Biochemist: The target is a DUF1801 domain-containing protein from a Hyphomicrobiales bacterium.

Target sequence: MATGPHRWLKVAMANSDSFPLVFAELKQLFVPYVARLVVTGDNASEYALDAPASTPYPKGLFFGSVRLGKRYVSYHLMPVYLFPDLLDGITDPLRKRMQGKSCFNFTRLDAALVAELSELTDAGFVRYRQAEIV

Starting binder sequence: PLSEEKLRSLVEYLESRGFSDAMTRKILEFVFRELREEAEEDEGAAVAGLSIRELKALLDVKIHENPEEFPP

Predicted structure:
Amino acid sequence: MATGPHRWLKVAMANSDSFPLVFAELKQLFVPYVARLVVTGDNASEYALDAPASTPYPKGLFFGSVRLGKRYVSYHLMPVYLFPDLLDGITDPLRKRMQGKSCFNFTRLDAALVAELSELTDAGFVRYRQAEIV
Amino acid sequence: PLSEEKLRSLVEYLESRGFSDAMTRKILEFVFRELREEAEEDEGAAVAGLSIRELKALLDVKIHENPEEFPP
Repeated sequence: MATGPHRWLKVAMANSDSFPLVFAELKQLFVPYVARLVVTGDNASEYALDAPASTPYPKGLFFGSVRLGKRYVSYHLMPVYLFPDLLDGITDPLRKRMQGKSCFNFTRLDAALVAELSELTDAGFVRYRQAEIV
Repeated sequence: PLSEEKLRSLVEYLESRGFSDAMTRKILEFVFRELREEAEEDEGAAVAGLSIRELKALLDVKIHENPEEFPP
């Protein structure tokens, strides 16, 4: 436990240091789709993609993002909001990370969570394709 | 409820799409009413848990689904 004038700052900085690594790992889950989607945010605190222009959405439609926040690194996946049945098969560990209907919050990751998010992201992309959004 | 900053951003977005002030209000009232009804359990958490990108997407979807209600 940090008890000195600089100890709490060092603990807070250590938590902040781990979030950029979580952010980078979650960002990698979107990289396979960059050729088919449009990157609309790309900086140190946010990576975001839209489906490109389509007949139903001439300006495109948000697909997903990862955002580095103060308390969490947040993974947003719009397809699970629009098609909530995509969530029927997710495991309890992933479900417990949800906030609202389309956001998953992390302070750390493991290989099982990353693999499951990768599969869910692909399922979301397939559903966007089936709905002719992509 | 929705922060003033988020609400202003959504208003500006709809204005950039060419909607009048009156239509902008109508669209926002419709979408927020639906979000409250769909949430049933925790209306504030449902809206507060959506990023500005997600909220804009919901506006786009609802405008597309209801073109006679929300003409440009």

Structural biologist: All the structures and binding outcomes here are computer predictions, not measurements.

Biochemist: The first step makes E54→D and L58→Q in the binder's third helix. E54 hydrogen-bonds to target H76 and S102 and lies against F62 and M78, while L58 rests on target Y81. Where does the variant land relative to the starting design?

Structural biologist: Far below it, with no reliable binding pose predicted. Aspartate may be too short to reach glutamate's partners, and glutamine is a more polar neighbour for an aromatic ring. Either could be responsible.

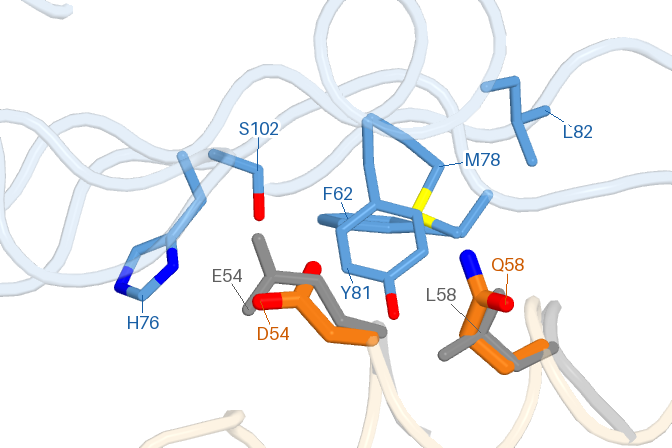
E54→D and L58→Q are overlaid on the earlier pose near target H76, Y81 and S102, with old side chains gray, new ones orange and target residues blue. In every panel, a dashed line is a polar contact in that particular model; the text follows the consensus of the predictions, so the two can differ.

Biochemist: Next come R53→Q and V61→K. Binder R53 forms a salt bridge with target E46, hydrogen-bonds to T40 and contacts A48 and F62. Binder V61 nestles among target Y57, L61 and L82. Would this variant lose grip?

Structural biologist: Yes, its predicted grip loosens sharply, and its placement is uncertain. Lysine would bring a charge into a hydrophobic patch, and glutamine may fit poorly at 53, but their effects can't be separated.

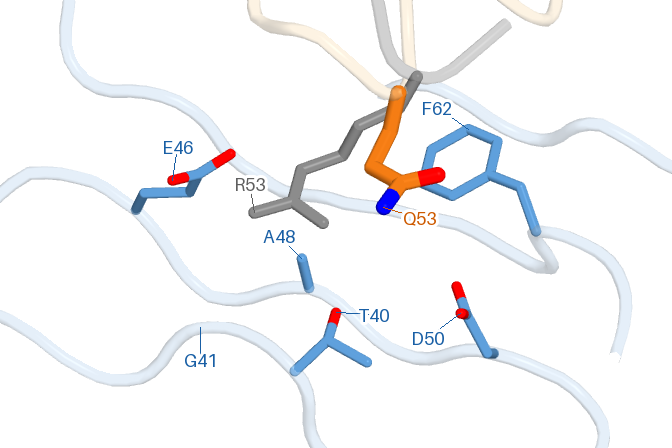
R53→Q is shown with target T40, E46, A48 and F62.

Biochemist: R53→K keeps the positive charge beside target E46. It comes with A39→R, at a second-helix position without lasting target contact. Does the pair reduce affinity?

Structural biologist: Yes, predicted affinity falls steeply, and no convincing complex emerges. Charge alone may not be enough at 53, though the new arginine could also be at fault.

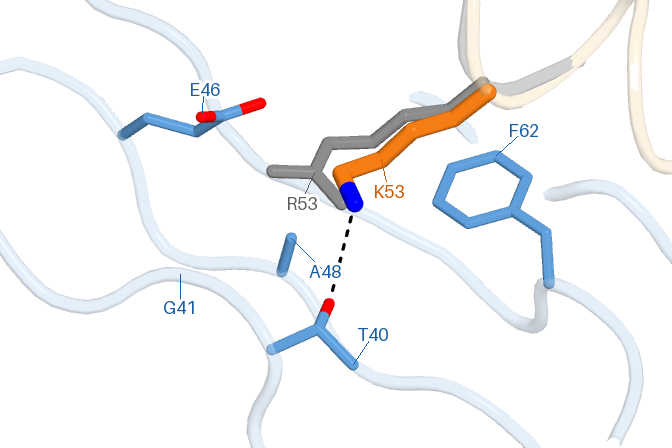
R53→K is shown with target T40, E46 and F62.

Biochemist: How does R53→G with E54→Q compare? These change the binder residues that bond to target E46 and T40, and to H76 and S102.

Structural biologist: It is predicted far below the incumbent, still the starting design, and has no dependable pose. Glycine removes a side chain and can weaken a helix. Glutamine keeps glutamate's reach but alters its charge and hydrogen bonding.

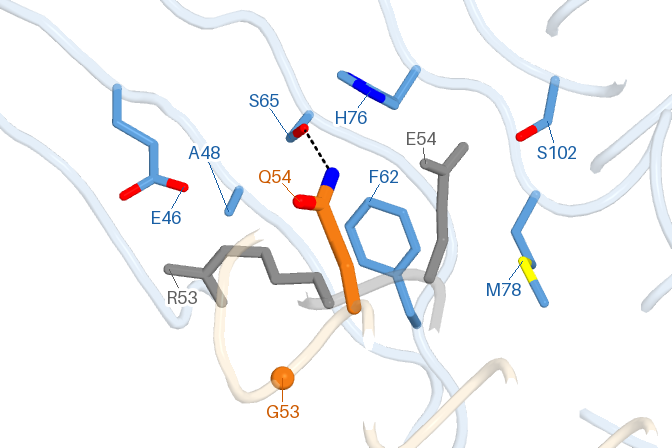
E54→Q and R53→G are shown with target E46, F62, H76 and S102.

Biochemist: Now R53→V replaces the arginine facing target E46, alongside H64→V. Binder H64 lies against target P56 and Y57 and hydrogen-bonds to the P56 backbone. Would the grip suffer?

Structural biologist: Yes, the predicted grip is much looser, and the binder finds no clear seat. Valine's side chain can't hydrogen-bond, and its branching suits helices poorly, which could matter at either site.

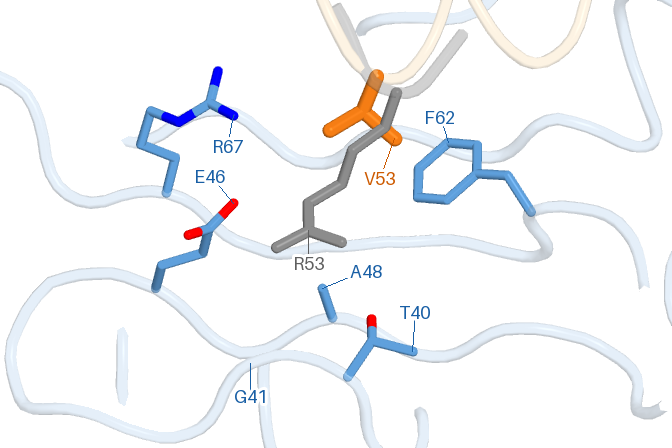
R53→V is shown with target T40, E46, A48 and F62.

Biochemist: Does affinity drop with R53→N and L58→Q, which change the binder's contacts around target E46 and Y81?

Structural biologist: Yes, computed affinity drops heavily, again without a trustworthy pose. Asparagine may be too small to bond to target E46 while covering F62. L58→Q has now been in two losing pairs, though never alone.

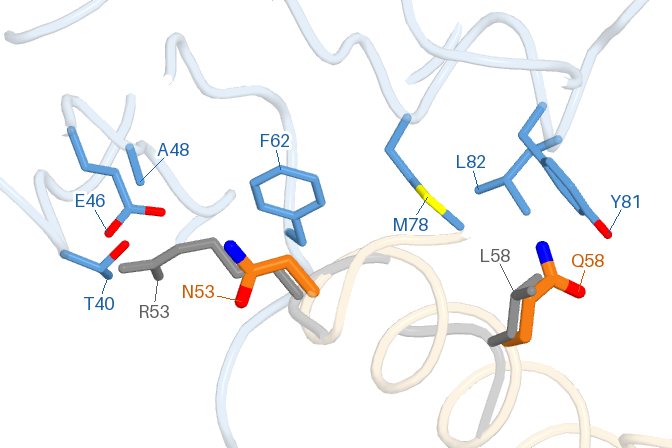
R53→N and L58→Q are overlaid on the earlier pose near target E46, F62 and Y81.

Biochemist: Binder L50, in a loop, and L58 both lean on target Y81. Where do L50→W and L58→F put the design?

Structural biologist: Far below the incumbent in the prediction. F58 reaches target M78 and Y81, but W50 makes no persistent contact and the binder shifts. Binder K62 gains a hydrogen bond to Y81, among other new contacts, while binder E54 loses target M78 and binder A57 loses target L61. The larger rings may disturb a close fit.

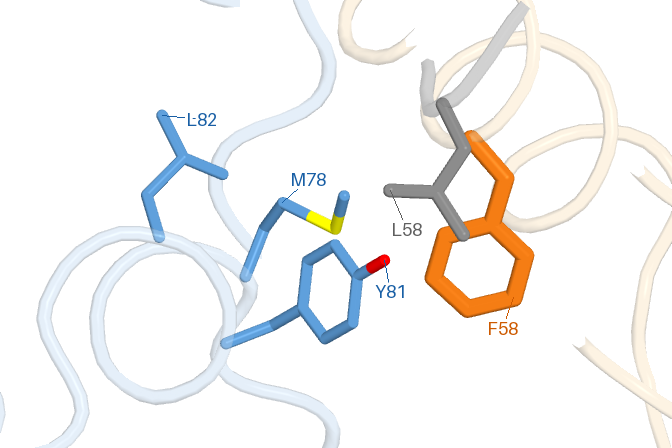
L58→F is shown with target M78, Y81 and L82.

Biochemist: Suppose L58→F, beside target Y81, comes with G49→W instead. Binder G49 is a loop residue with no regular target contact. Would that loosen the grip?

Structural biologist: Yes, the modelled grip is plainly looser. W49 meets target Q99, and F58 touches M78 and Y81, but binder L50 leaves Y81. Binder E54 and A57 lose the same contacts as in the previous step, which suggests that the shared phenylalanine crowds them.

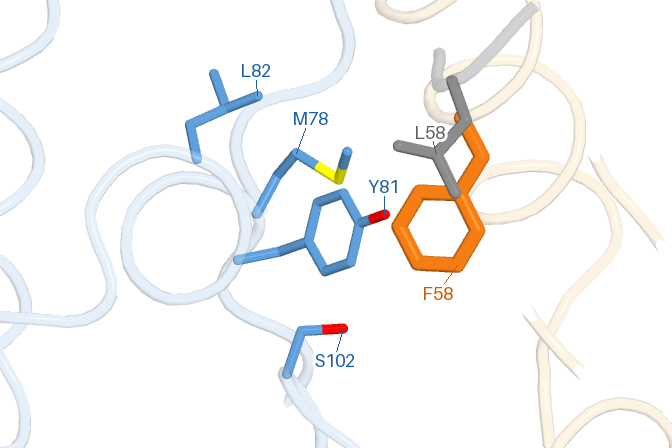
L58→F is shown with target M78, Y81, L82 and S102.

Biochemist: The next step pairs V31→L, in the second helix with no sustained target contact, and R53→H, replacing the arginine bonded to target E46 and T40. Does it reduce affinity?

Structural biologist: No, predicted affinity rises, and this becomes the incumbent with both mutations kept. H53 gives up the salt bridge and the T40 bond, but hydrogen-bonds to target E46 and sits against E46, A48 and F62. A compact ring that both bonds and packs may suit this spot. L31 still makes no lasting target contact, yet it could help within the binder, so the credit stays open.

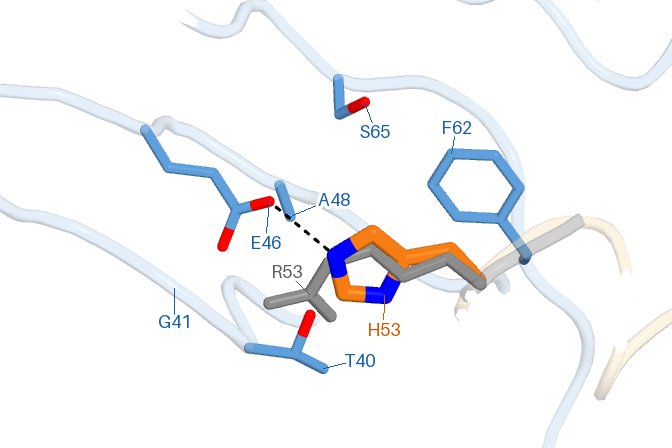
R53→H is shown with target T40, E46, A48 and F62.

Biochemist: Binder R17, in the first helix, just grazes target K59, and binder H64 now simply rests against target P56 and Y57. Where does R17→L with H64→Y land?

Structural biologist: Below the new incumbent, by prediction. L17 settles against target K59, Y64 keeps histidine's partners, and binder D60 gains contact with target L61. The contacts don't explain the decline.

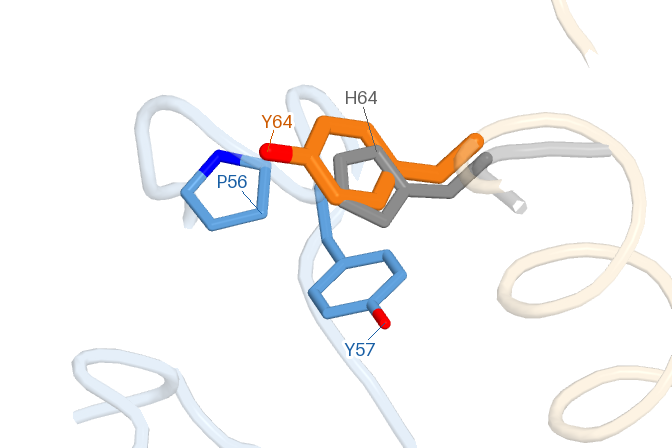
H64→Y is shown with target P56 and Y57.

Biochemist: Would L50→M and E54→K cost grip? Binder L50 touches target Y81, and E54 bonds to target H76 and S102.

Structural biologist: Yes, the expected grip is far weaker, with no credible pose. Lysine reverses the charge and can't accept hydrogen bonds as glutamate does. That seems the likelier cause, although the methionine isn't tested separately.

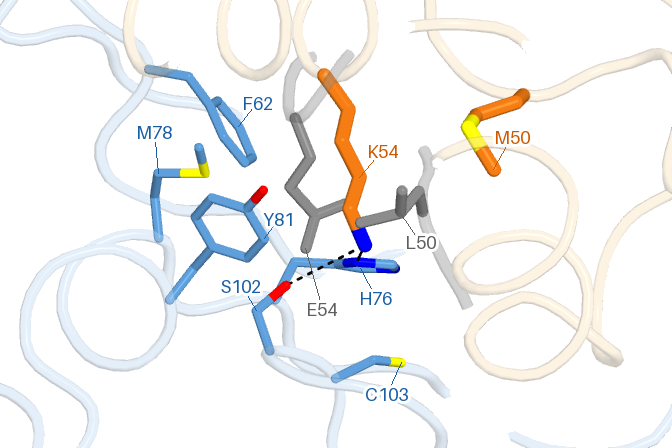
E54→K and L50→M are shown with target H76, Y81 and S102.

Biochemist: Then there are L35→F and A57→G. Binder L35, in the second helix, brushes target Y81, while binder A57 tucks against target L61 and M78. Does affinity fall?

Structural biologist: Yes, by a large predicted margin. F35 lies against Y81, but G57 only skims target L61, F62 and M78. The binder moves, gaining hydrogen bonds from its G49 backbone to target R67 and its S51 to target E46. It loses the H53 bond to E46, and both the E38 bond and the L50 contact with Y81. The missing methyl may leave a gap, or the phenylalanine may displace its neighbours.

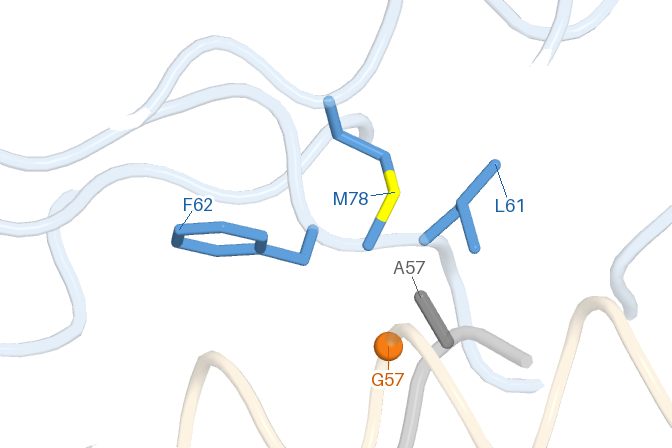
A57→G is shown with target L61, F62 and M78.

Biochemist: R17→L returns, at the light contact with target K59, this time with D60→S. Binder D60 lies against target Y57. Where does this variant stand?

Structural biologist: It is predicted above the incumbent and takes its place, so both mutations carry forward. L17 rests on target K59, and S60 keeps the Y57 contact. Leucine may ease repulsion between positive charges, and a small neutral serine may sit more comfortably by the ring. Since R17→L also appeared in a losing pair, its partner seems to matter.

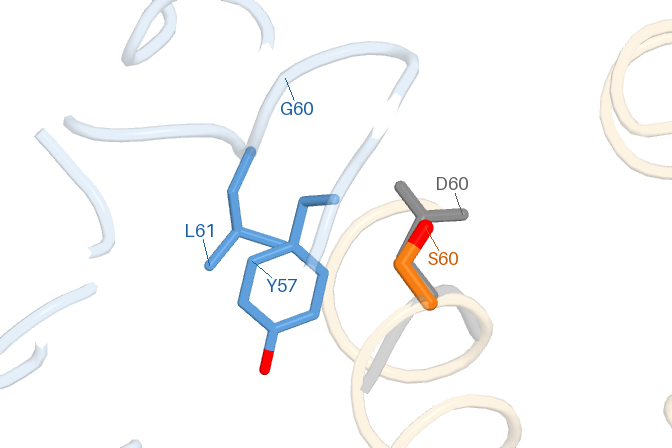
D60→S is shown with target Y57, G60 and L61.

Biochemist: Binder A48, in a loop, is only just in touch with target Q99 and G100. Would A48→Y weaken the grip when joined by E54→S, at the bonds to target H76 and S102?

Structural biologist: Yes, the predicted grip weakens greatly, and the pose is unresolved. Serine is probably too short to stand in for glutamate, and tyrosine may add trouble of its own.

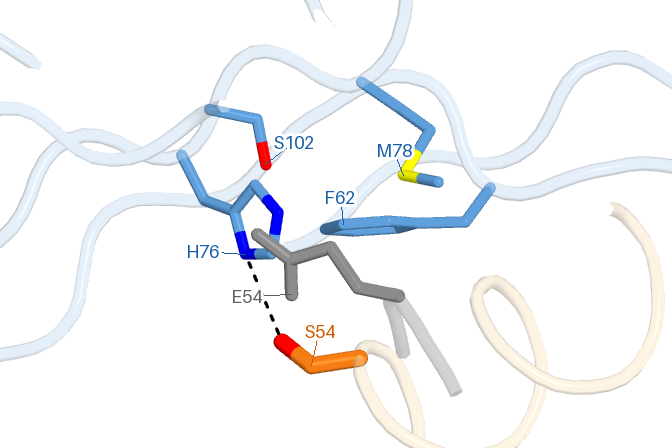
E54→S is shown with target F62, H76, M78 and S102.

Biochemist: Does A48→L, near target Q99 and G100, lower affinity together with L58→F? In the incumbent, binder L58 contacts both target M78 and Y81.

Structural biologist: Yes, modelled affinity is much lower, with no firm placement. Phenylalanine at 58 has now lost with three different partners, which points toward crowding without proving it.

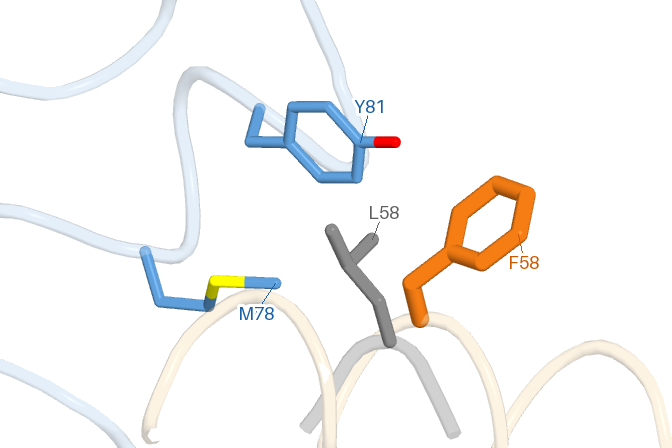
L58→F is shown with target M78 and Y81.

Biochemist: Binder Y13, in the first helix, lightly touches target K59 and G60, as binder A48 does Q99 and G100. Where does Y13→I with A48→Y fall?

Structural biologist: Far below the incumbent, as computed. I13 holds no stable target contact, Y48 still only grazes its neighbours, and binder H64 regains its bond to the target P56 backbone. Such small changes don't account for so large a loss.

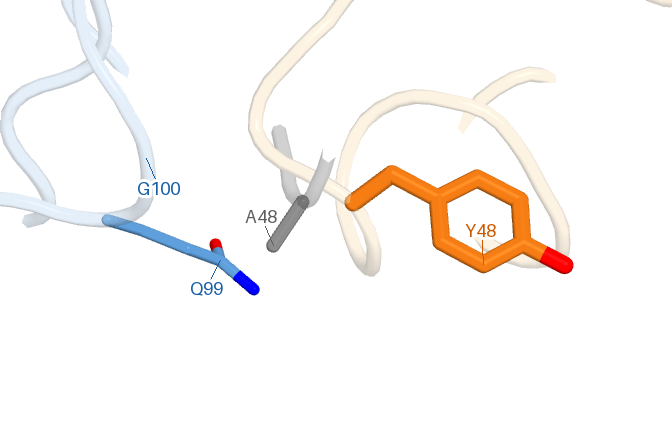
A48→Y is shown with target Q99 and G100.

Biochemist: Would the grip slip with A46→Q and L58→P? Binder A46 is a loop residue skimming target G100 and K101, and L58 lies on target M78 and Y81.

Structural biologist: Yes, it is expected to slip badly, and no pose is well supported. Proline lacks the backbone hydrogen a helix needs, so it may distort the main binding helix. Glutamine's share is unknown.

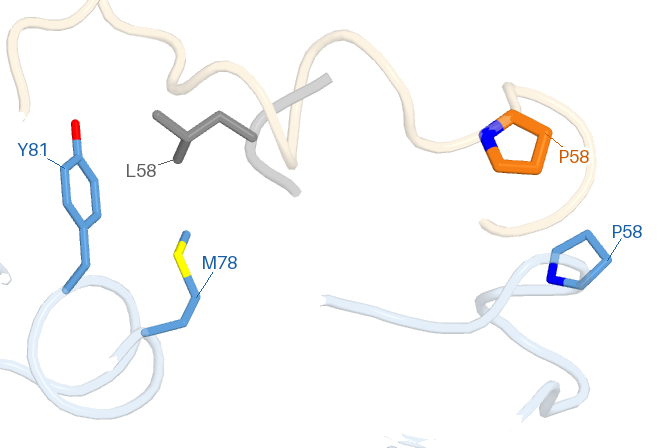
L58→P is overlaid on the earlier pose near target M78 and Y81.

Biochemist: Do A48→P and H53→K reduce affinity? Binder A48 brushes target Q99 and G100, while H53 bonds to target E46 and contacts the target's A48 and F62.

Structural biologist: Yes, predicted affinity decreases sharply. P48 presses against target G100, and binder Y13 draws closer to target K59. K53 retains target A48 and F62 but loses E46, despite their opposite charges. That may be the cost, although proline could also strain the loop.

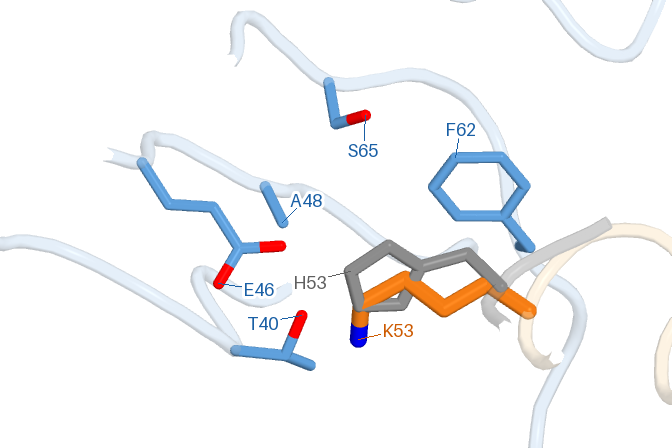
H53→K is shown with target E46, A48 and F62.

Biochemist: Which design comes out best overall?

Structural biologist: The one carrying R17→L, V31→L, R53→H and D60→S. It is predicted to bind far better than the start, with a confidently modelled interface.

Its sequence is: PLSEEKLRSLVEYLESLGFSDAMTRKILEFLFRELREEAEEDEGAAVAGLSIHELKALLSVKIHENPEEFPP

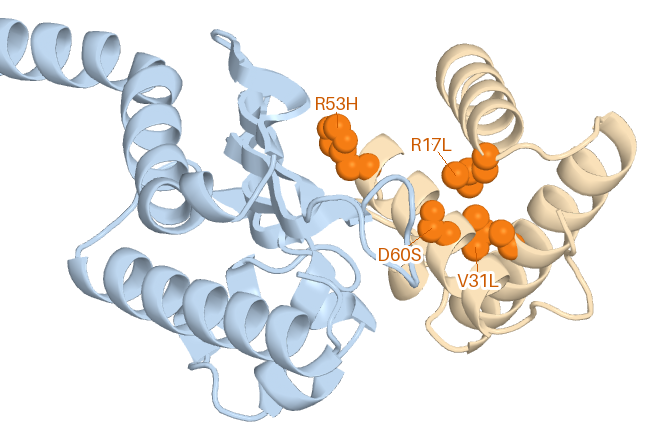
The final complex shows the target in pale blue, the binder in pale orange and the side chains that differ from the start as orange spheres.

Biochemist: So what does this target want from a binder?

Structural biologist: The predictions favor an interface carried by the binder's third helix, though paired mutations leave each preference an inference. They favor histidine at 53, bonding to target E46 and covering F62, and glutamate at 54, reaching target H76 and S102. Modest hydrophobic side chains follow: alanine at 57 against target L61 and M78, leucine at 58 against M78 and Y81, and valine at 61 among Y57, L61 and L82. Serine at 60 and histidine at 64 suit the target loop around Y57.

Beyond that helix, binder L17 meets target K59, binder L50 rests on Y81, and binder E38 hydrogen-bonds to Y81 and forms a salt bridge with K101.

The predictions discourage replacing binder E54, putting lysine at 53 or 61, making 58 polar or aromatic, placing glycine or proline in the binding helix, and enlarging loop positions 48 to 50.